# Designing a minibinder against a Flavobacteriales plasmid mobilization protein

The target is a plasmid mobilization protein from Flavobacteriales, possibly just one domain of it.

Target sequence: MNKTKRIEIRLTLLEEKLLKVKAKETGLPVSSYVRNCALGKKLPKQLNESELETYRELKKFYNNFSSISNLLKKGDYGSMLSEISLVQQEILLHLQKIRHDK

Starting minibinder: MLEEKRREARRLYRRYLRSRDPEVREQYRFLVGQIALIMAYRELAEERPEGKSGEELERIVARRARERAREILEEHRREAAQ

All structures and outcomes here come from computer prediction, with nothing measured in the lab.

## Along the binder's second helix

What does Val24Ala do to the starting design? The binder's Val24 has no steady contact with the target. Predicted binding is improved, and this mutant becomes the baseline. Alanine makes no steady contact either, so the interface offers no explanation, though alanine's greater preference for helices may help.

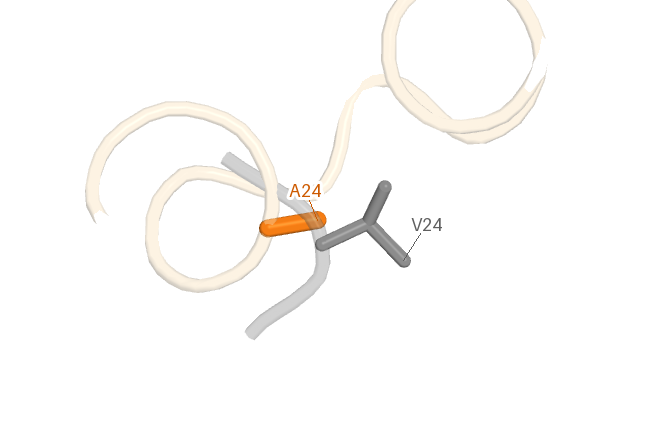
Val24Ala, with no target residue near enough to draw; close-ups show the old side chain in gray, the new in orange and target residues in blue. Here and below, any dashes link polar atoms that lie close in one sampled model; the text follows the consensus of the predictions, so the two can differ.

How does Arg42Tyr fare? The binder's arginine lies against the target's Ile84 and hydrogen-bonds to Gln88. By the model, the mutant is less likely to bind. Tyrosine touches Leu81 and Ile84 but gives up the hydrogen bond, and binder Ala45 loses target Tyr77. The ring probably cannot replace arginine's long, flexible reach to a polar partner.

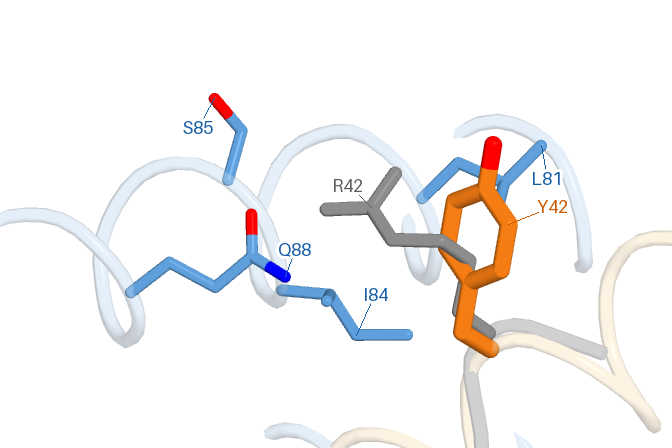
Arg42Tyr with target Leu81, Ile84, Ser85 and Gln88.

## Around the target's Phe65 and Leu72

What about Glu58Asp, on the binder's third helix? Glu58 hydrogen-bonds to the target's Ser69 and rests on Leu72. Predicted binding is essentially unchanged, so glutamate stays. The shorter acid trades those contacts for a salt bridge with target Lys73, which binder Leu57 now touches too, while binder Ala45 loses Tyr77. Gains and losses seem to cancel.

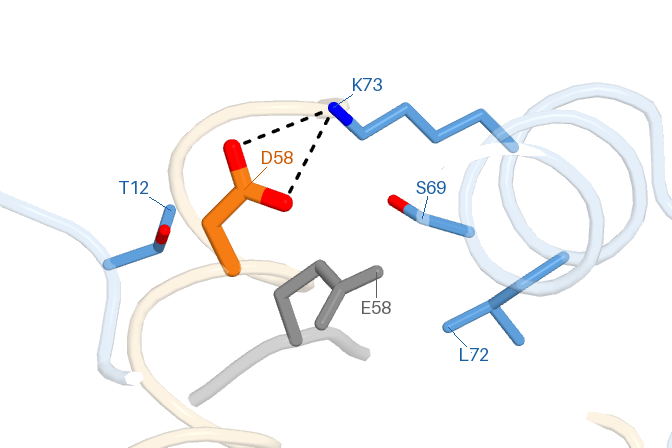
Glu58Asp with target Thr12, Ser69, Leu72 and Lys73.

What happens with Tyr41Val? The binder's tyrosine sits among the target's Phe65, Ile68, Leu72, Met80 and Ile84. The mutant is far less likely to bind, and the model can no longer place it with confidence. Valine is hydrophobic too, but presumably much too short to fill the space between these side chains.

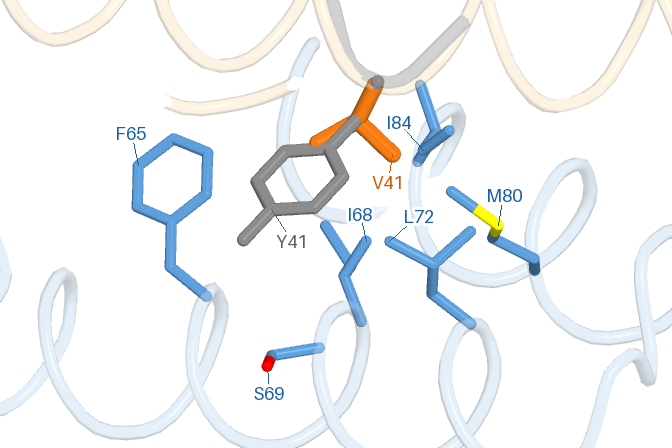
Tyr41Val, overlaid on the earlier pose, with target Phe65, Ile68, Ser69, Leu72, Met80 and Ile84.

## Facing the target's C-terminal helix

How does the complex respond to Arg15Phe? In the binder's first helix, Arg15 donates a hydrogen bond to the backbone of target Ile98. The mutation is predicted to destabilize the complex. Phenylalanine leans on the target's terminal Lys102 instead, likely a poor exchange, since its ring has no hydrogen-bond donor.

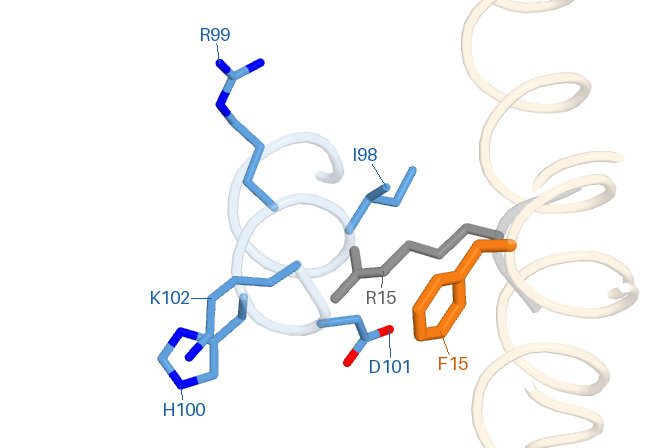
Arg15Phe with target Ile98, Arg99, His100, Asp101 and Lys102.

And Gln34Leu? The binder's glutamine lies against the target's Phe61 and Phe65. This mutant is more likely to bind, by the model, and Leu34 is carried forward. Leucine keeps those aromatic neighbors and also reaches Ile91. A nonpolar side chain probably suits this oily surface better than an amide, which pays a price for leaving water.

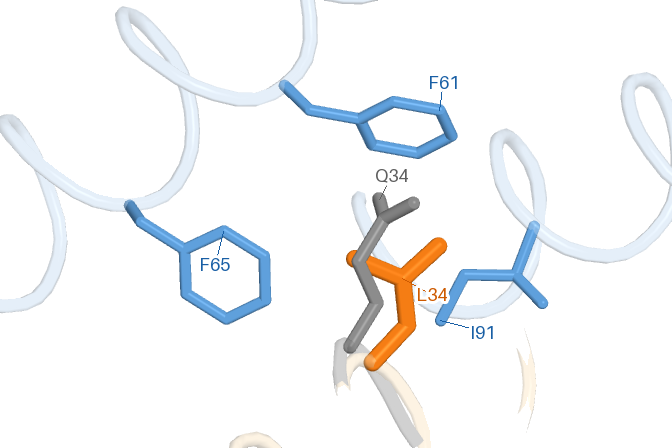
Gln34Leu with target Phe61, Phe65 and Ile91.

Does Met1His make a difference? The binder's first residue only grazes target Gln88. Predicted binding stays about level, and methionine remains. Histidine finds no steady partner, and there was apparently little to lose at this loose end of the chain.

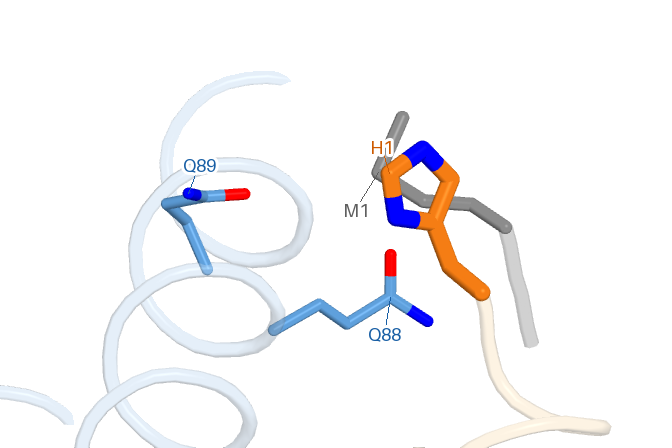
Met1His with target Gln88 and Gln89.

What comes of Lys5Leu? The binder's lysine hydrogen-bonds to the backbone of target Gln88 and lies along Gln88 and Ile91. The mutation is predicted to stabilize the complex and joins the baseline. Leucine gives up the hydrogen bond, keeps the packing and adds Leu92, plausibly a better match for this hydrophobic stretch.

The binder also shifts position. Its Leu12 meets target Tyr55, and its Arg15 now hydrogen-bonds to the backbone of target Lys45 and Gln46, while binder Leu34 and Ile38 lose Phe65 and Ile84, respectively. Some of the gain may come from this rearrangement.

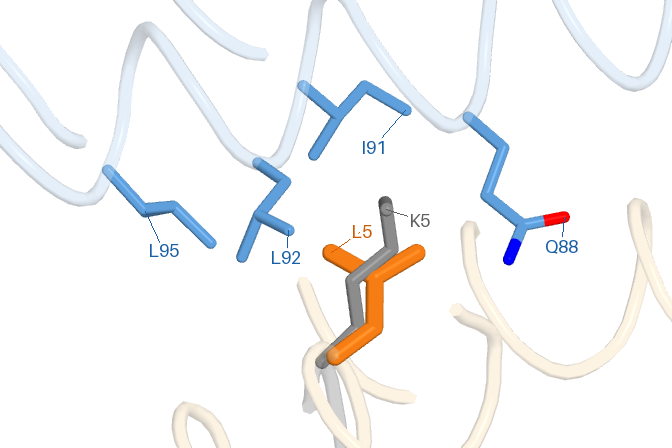
Lys5Leu, with the old binder overlaid on the new pose, beside target Gln88, Ile91, Leu92 and Leu95.

## The two ends of the interface

What is the effect of Glu23Arg? In the current baseline, binder Glu23 touches target Leu52 and forms a salt bridge with Arg56. Predicted binding is sharply reduced. Arginine merely brushes Ser50, and the binder's Arg15, Arg18 and Asp21 lose contacts with the target's Pro44–Gln46 loop. Reversing the charge removes the salt bridge and probably adds repulsion from Arg56.

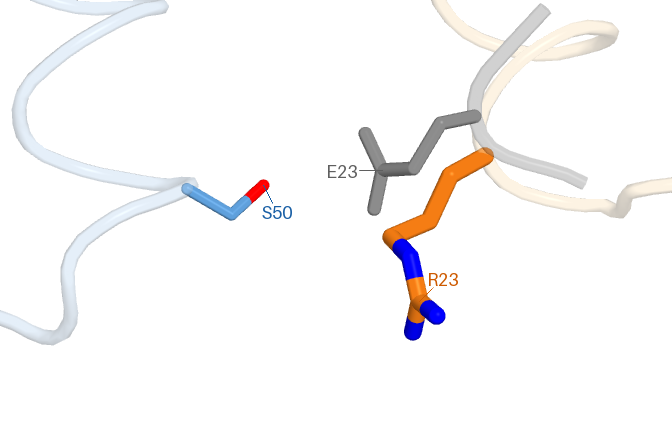
Glu23Arg, with the old binder overlaid on the new pose, beside target Ser50.

What does Met1His do in the shifted pose? The binder's Met1 now rests against target Gln88. By the model, the mutant is about as likely to bind as the baseline and is not kept. His1 hydrogen-bonds to Gln88 through its backbone, and binder Arg15 picks up target Leu47. Even a new hydrogen bond seems to count for little at an exposed terminus.

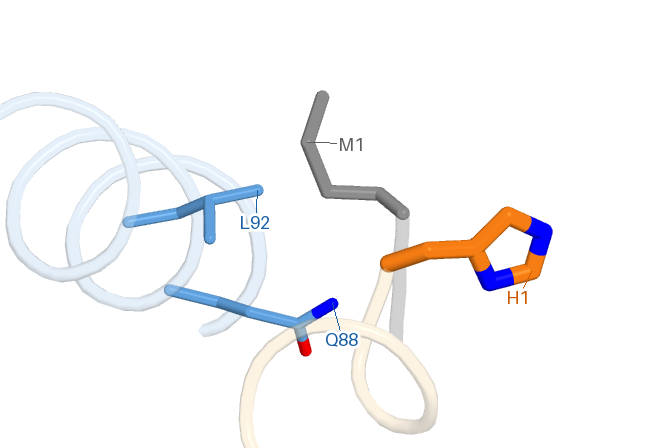
Met1His with target Gln88 and Leu92.

Where does Glu58Leu lead? The binder's glutamate is hydrogen-bonded to target Ser69. The mutation is predicted to destabilize the complex severely. Leucine sits against Ser69 and Lys73, and the binder moves: its Leu34 regains target Phe65, but Leu5 loses Leu92, Arg15 loses the Lys45 backbone and Arg18 loses Pro44. Since aspartate was tolerated earlier, this spot appears to need a polar group, perhaps specifically an acid.

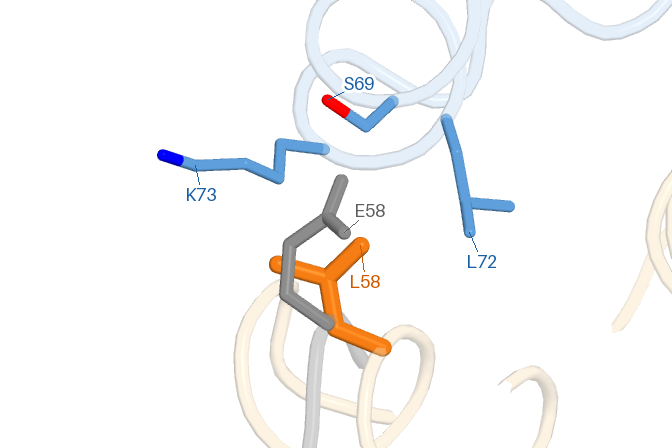
Glu58Leu with target Ser69, Leu72 and Lys73.

How about Glu23Val? This again replaces the binder glutamate that touches target Leu52 and pairs with Arg56. The model rates the mutant less likely to bind. Valine hardly reaches Leu52, and although the backbone of binder Phe30 gains a hydrogen bond to target Tyr62, the binder's Arg15 and Arg18 let go of Lys45 and Pro44. Losing the acid seems costly even without a charge reversal.

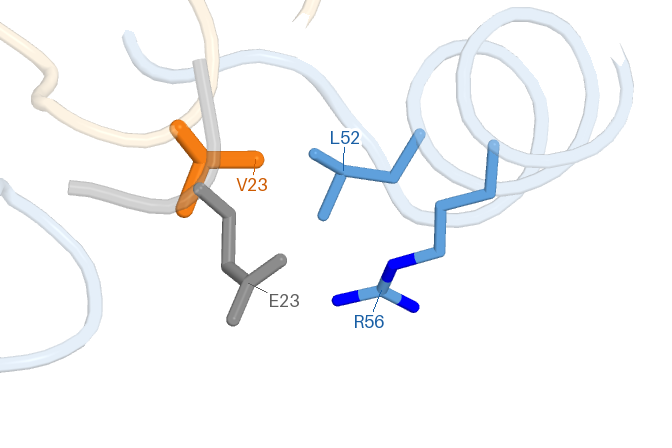
Glu23Val with target Leu52 and Arg56.

## Near the target's Tyr62 and Leu72

What follows from Gly33Phe? The binder's glycine makes only glancing contact with target Tyr62. Predicted binding is reduced. The new ring finds no steady partner, while binder Arg15 and Asp21 lose their hold on target Lys45 and Gln46. The bulk may disturb how the binder sits, though the local contacts do not show how.

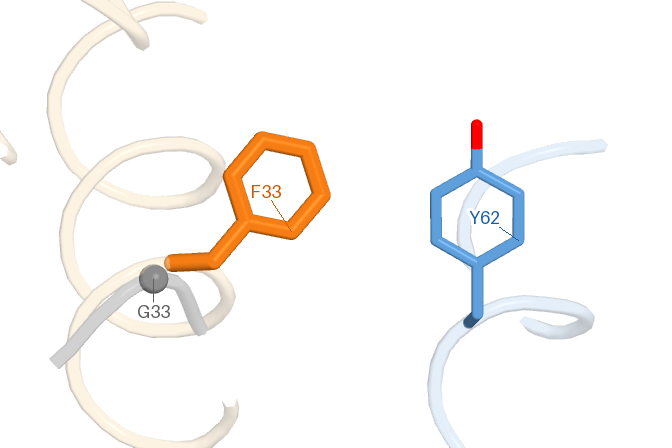
Gly33Phe with target Tyr62.

What does the model make of Val61Glu? This valine, in the binder's third helix, just skims target Leu72. The mutant is much less likely to bind, and no reliable arrangement of the complex emerges. So light a contact hardly explains the drop. Perhaps a charge is unwelcome beside the hydrophobic patch, or valine helps hold the binder's own helices together.

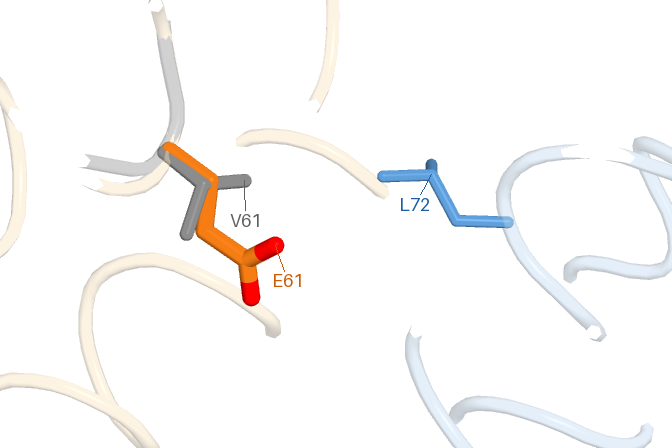
Val61Glu, overlaid on the earlier pose, with target Leu72.

## Beside the target's Arg56 and Gln88

How does Glu23Met turn out? The binder's contacts with target Leu52 and Arg56 are again in play. Predicted binding falls steeply. Methionine, though similar to glutamate in length, makes no steady contact. Arginine, valine and methionine all fall short here, which points to the negative charge as the feature that matters.

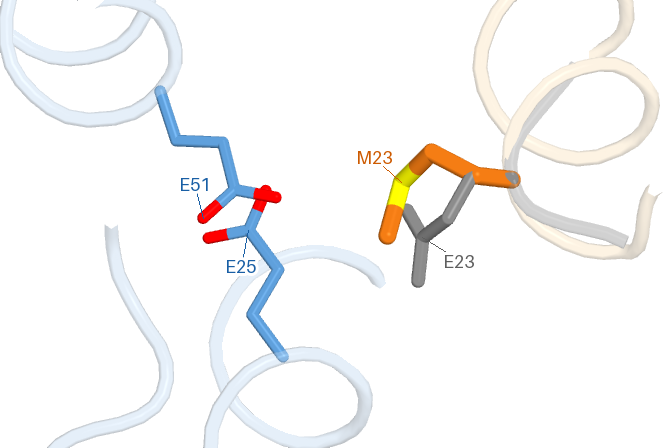
Glu23Met, with the old binder overlaid on the new pose, beside target Glu25 and Glu51.

And what of Leu2Asn? The binder's Leu2 is only loosely in touch with target Gln88. The mutation is predicted to destabilize the complex. Asparagine's contact is just as faint. Elsewhere, binder Leu34 regains target Phe65, but Leu12 loses Tyr55 and Arg15 loses its hydrogen bonds to Lys45 and Gln46. Nothing local explains this, although asparagine's weak helix preference could unsettle the first helix.

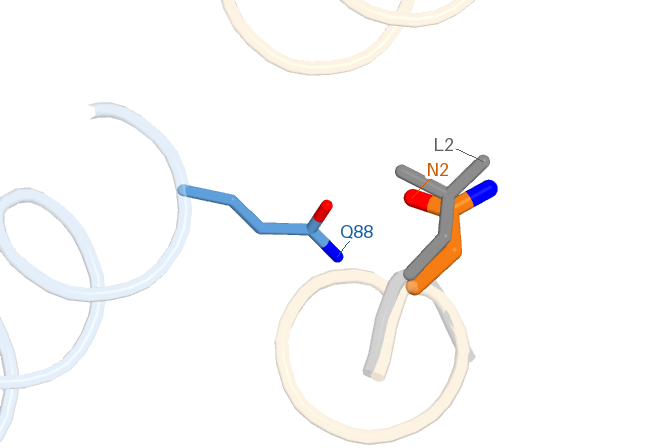
Leu2Asn, with the old binder overlaid on the new pose, beside target Gln88.

## The whole interface

The best design combines Val24Ala, Gln34Leu and Lys5Leu. By the model, it is far more likely to bind than the starting design, and its interface is predicted with confidence.

Final sequence: MLEELRREARRLYRRYLRSRDPEAREQYRFLVGLIALIMAYRELAEERPEGKSGEELERIVARRARERAREILEEHRREAAQ

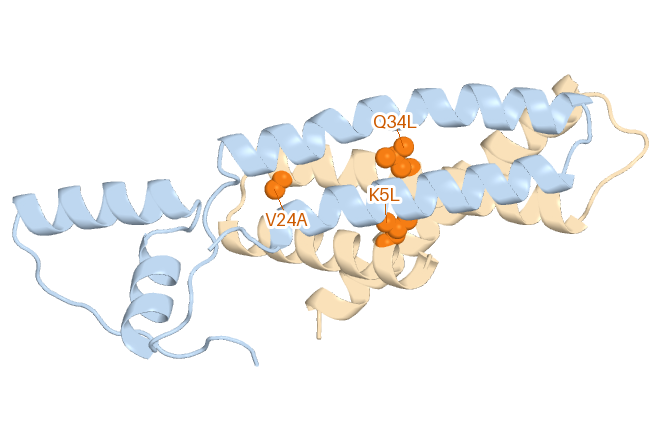
The final complex, with the target in pale blue, the binder in pale orange and the changed side chains as orange spheres.

The predictions favor a hydrophobic center built around a large side chain at binder position 41, where tyrosine meets the target's Phe65, Ile68, Leu72, Met80 and Ile84. Leucine is preferred over the original polar residues at binder positions 5 and 34. In the final pose, Leu5 covers target Ile91 and Leu92, and Leu34 lies on Leu58 and Tyr62. Alanine is favored over valine at binder position 24, which ends up against target Leu47.

Around that center, the model wants matched polar partners: binder Glu23 for target Arg56, an acid at binder 58 near target Ser69 and Lys73, and binder Arg42 for target Gln88. Binder Arg15 ends up hydrogen-bonding to the backbone of target Lys45 and Gln46 and pairing with Glu51, and several weaker mutants lose part of that grip.

The predictions argue against shrinking the binder's Tyr41, removing the acids at 23 and 58, or putting aromatic rings at 15, 33 or 42. They also disfavor glutamate at 61 and asparagine at 2, where the original hydrophobic residues do better despite scarcely touching the target.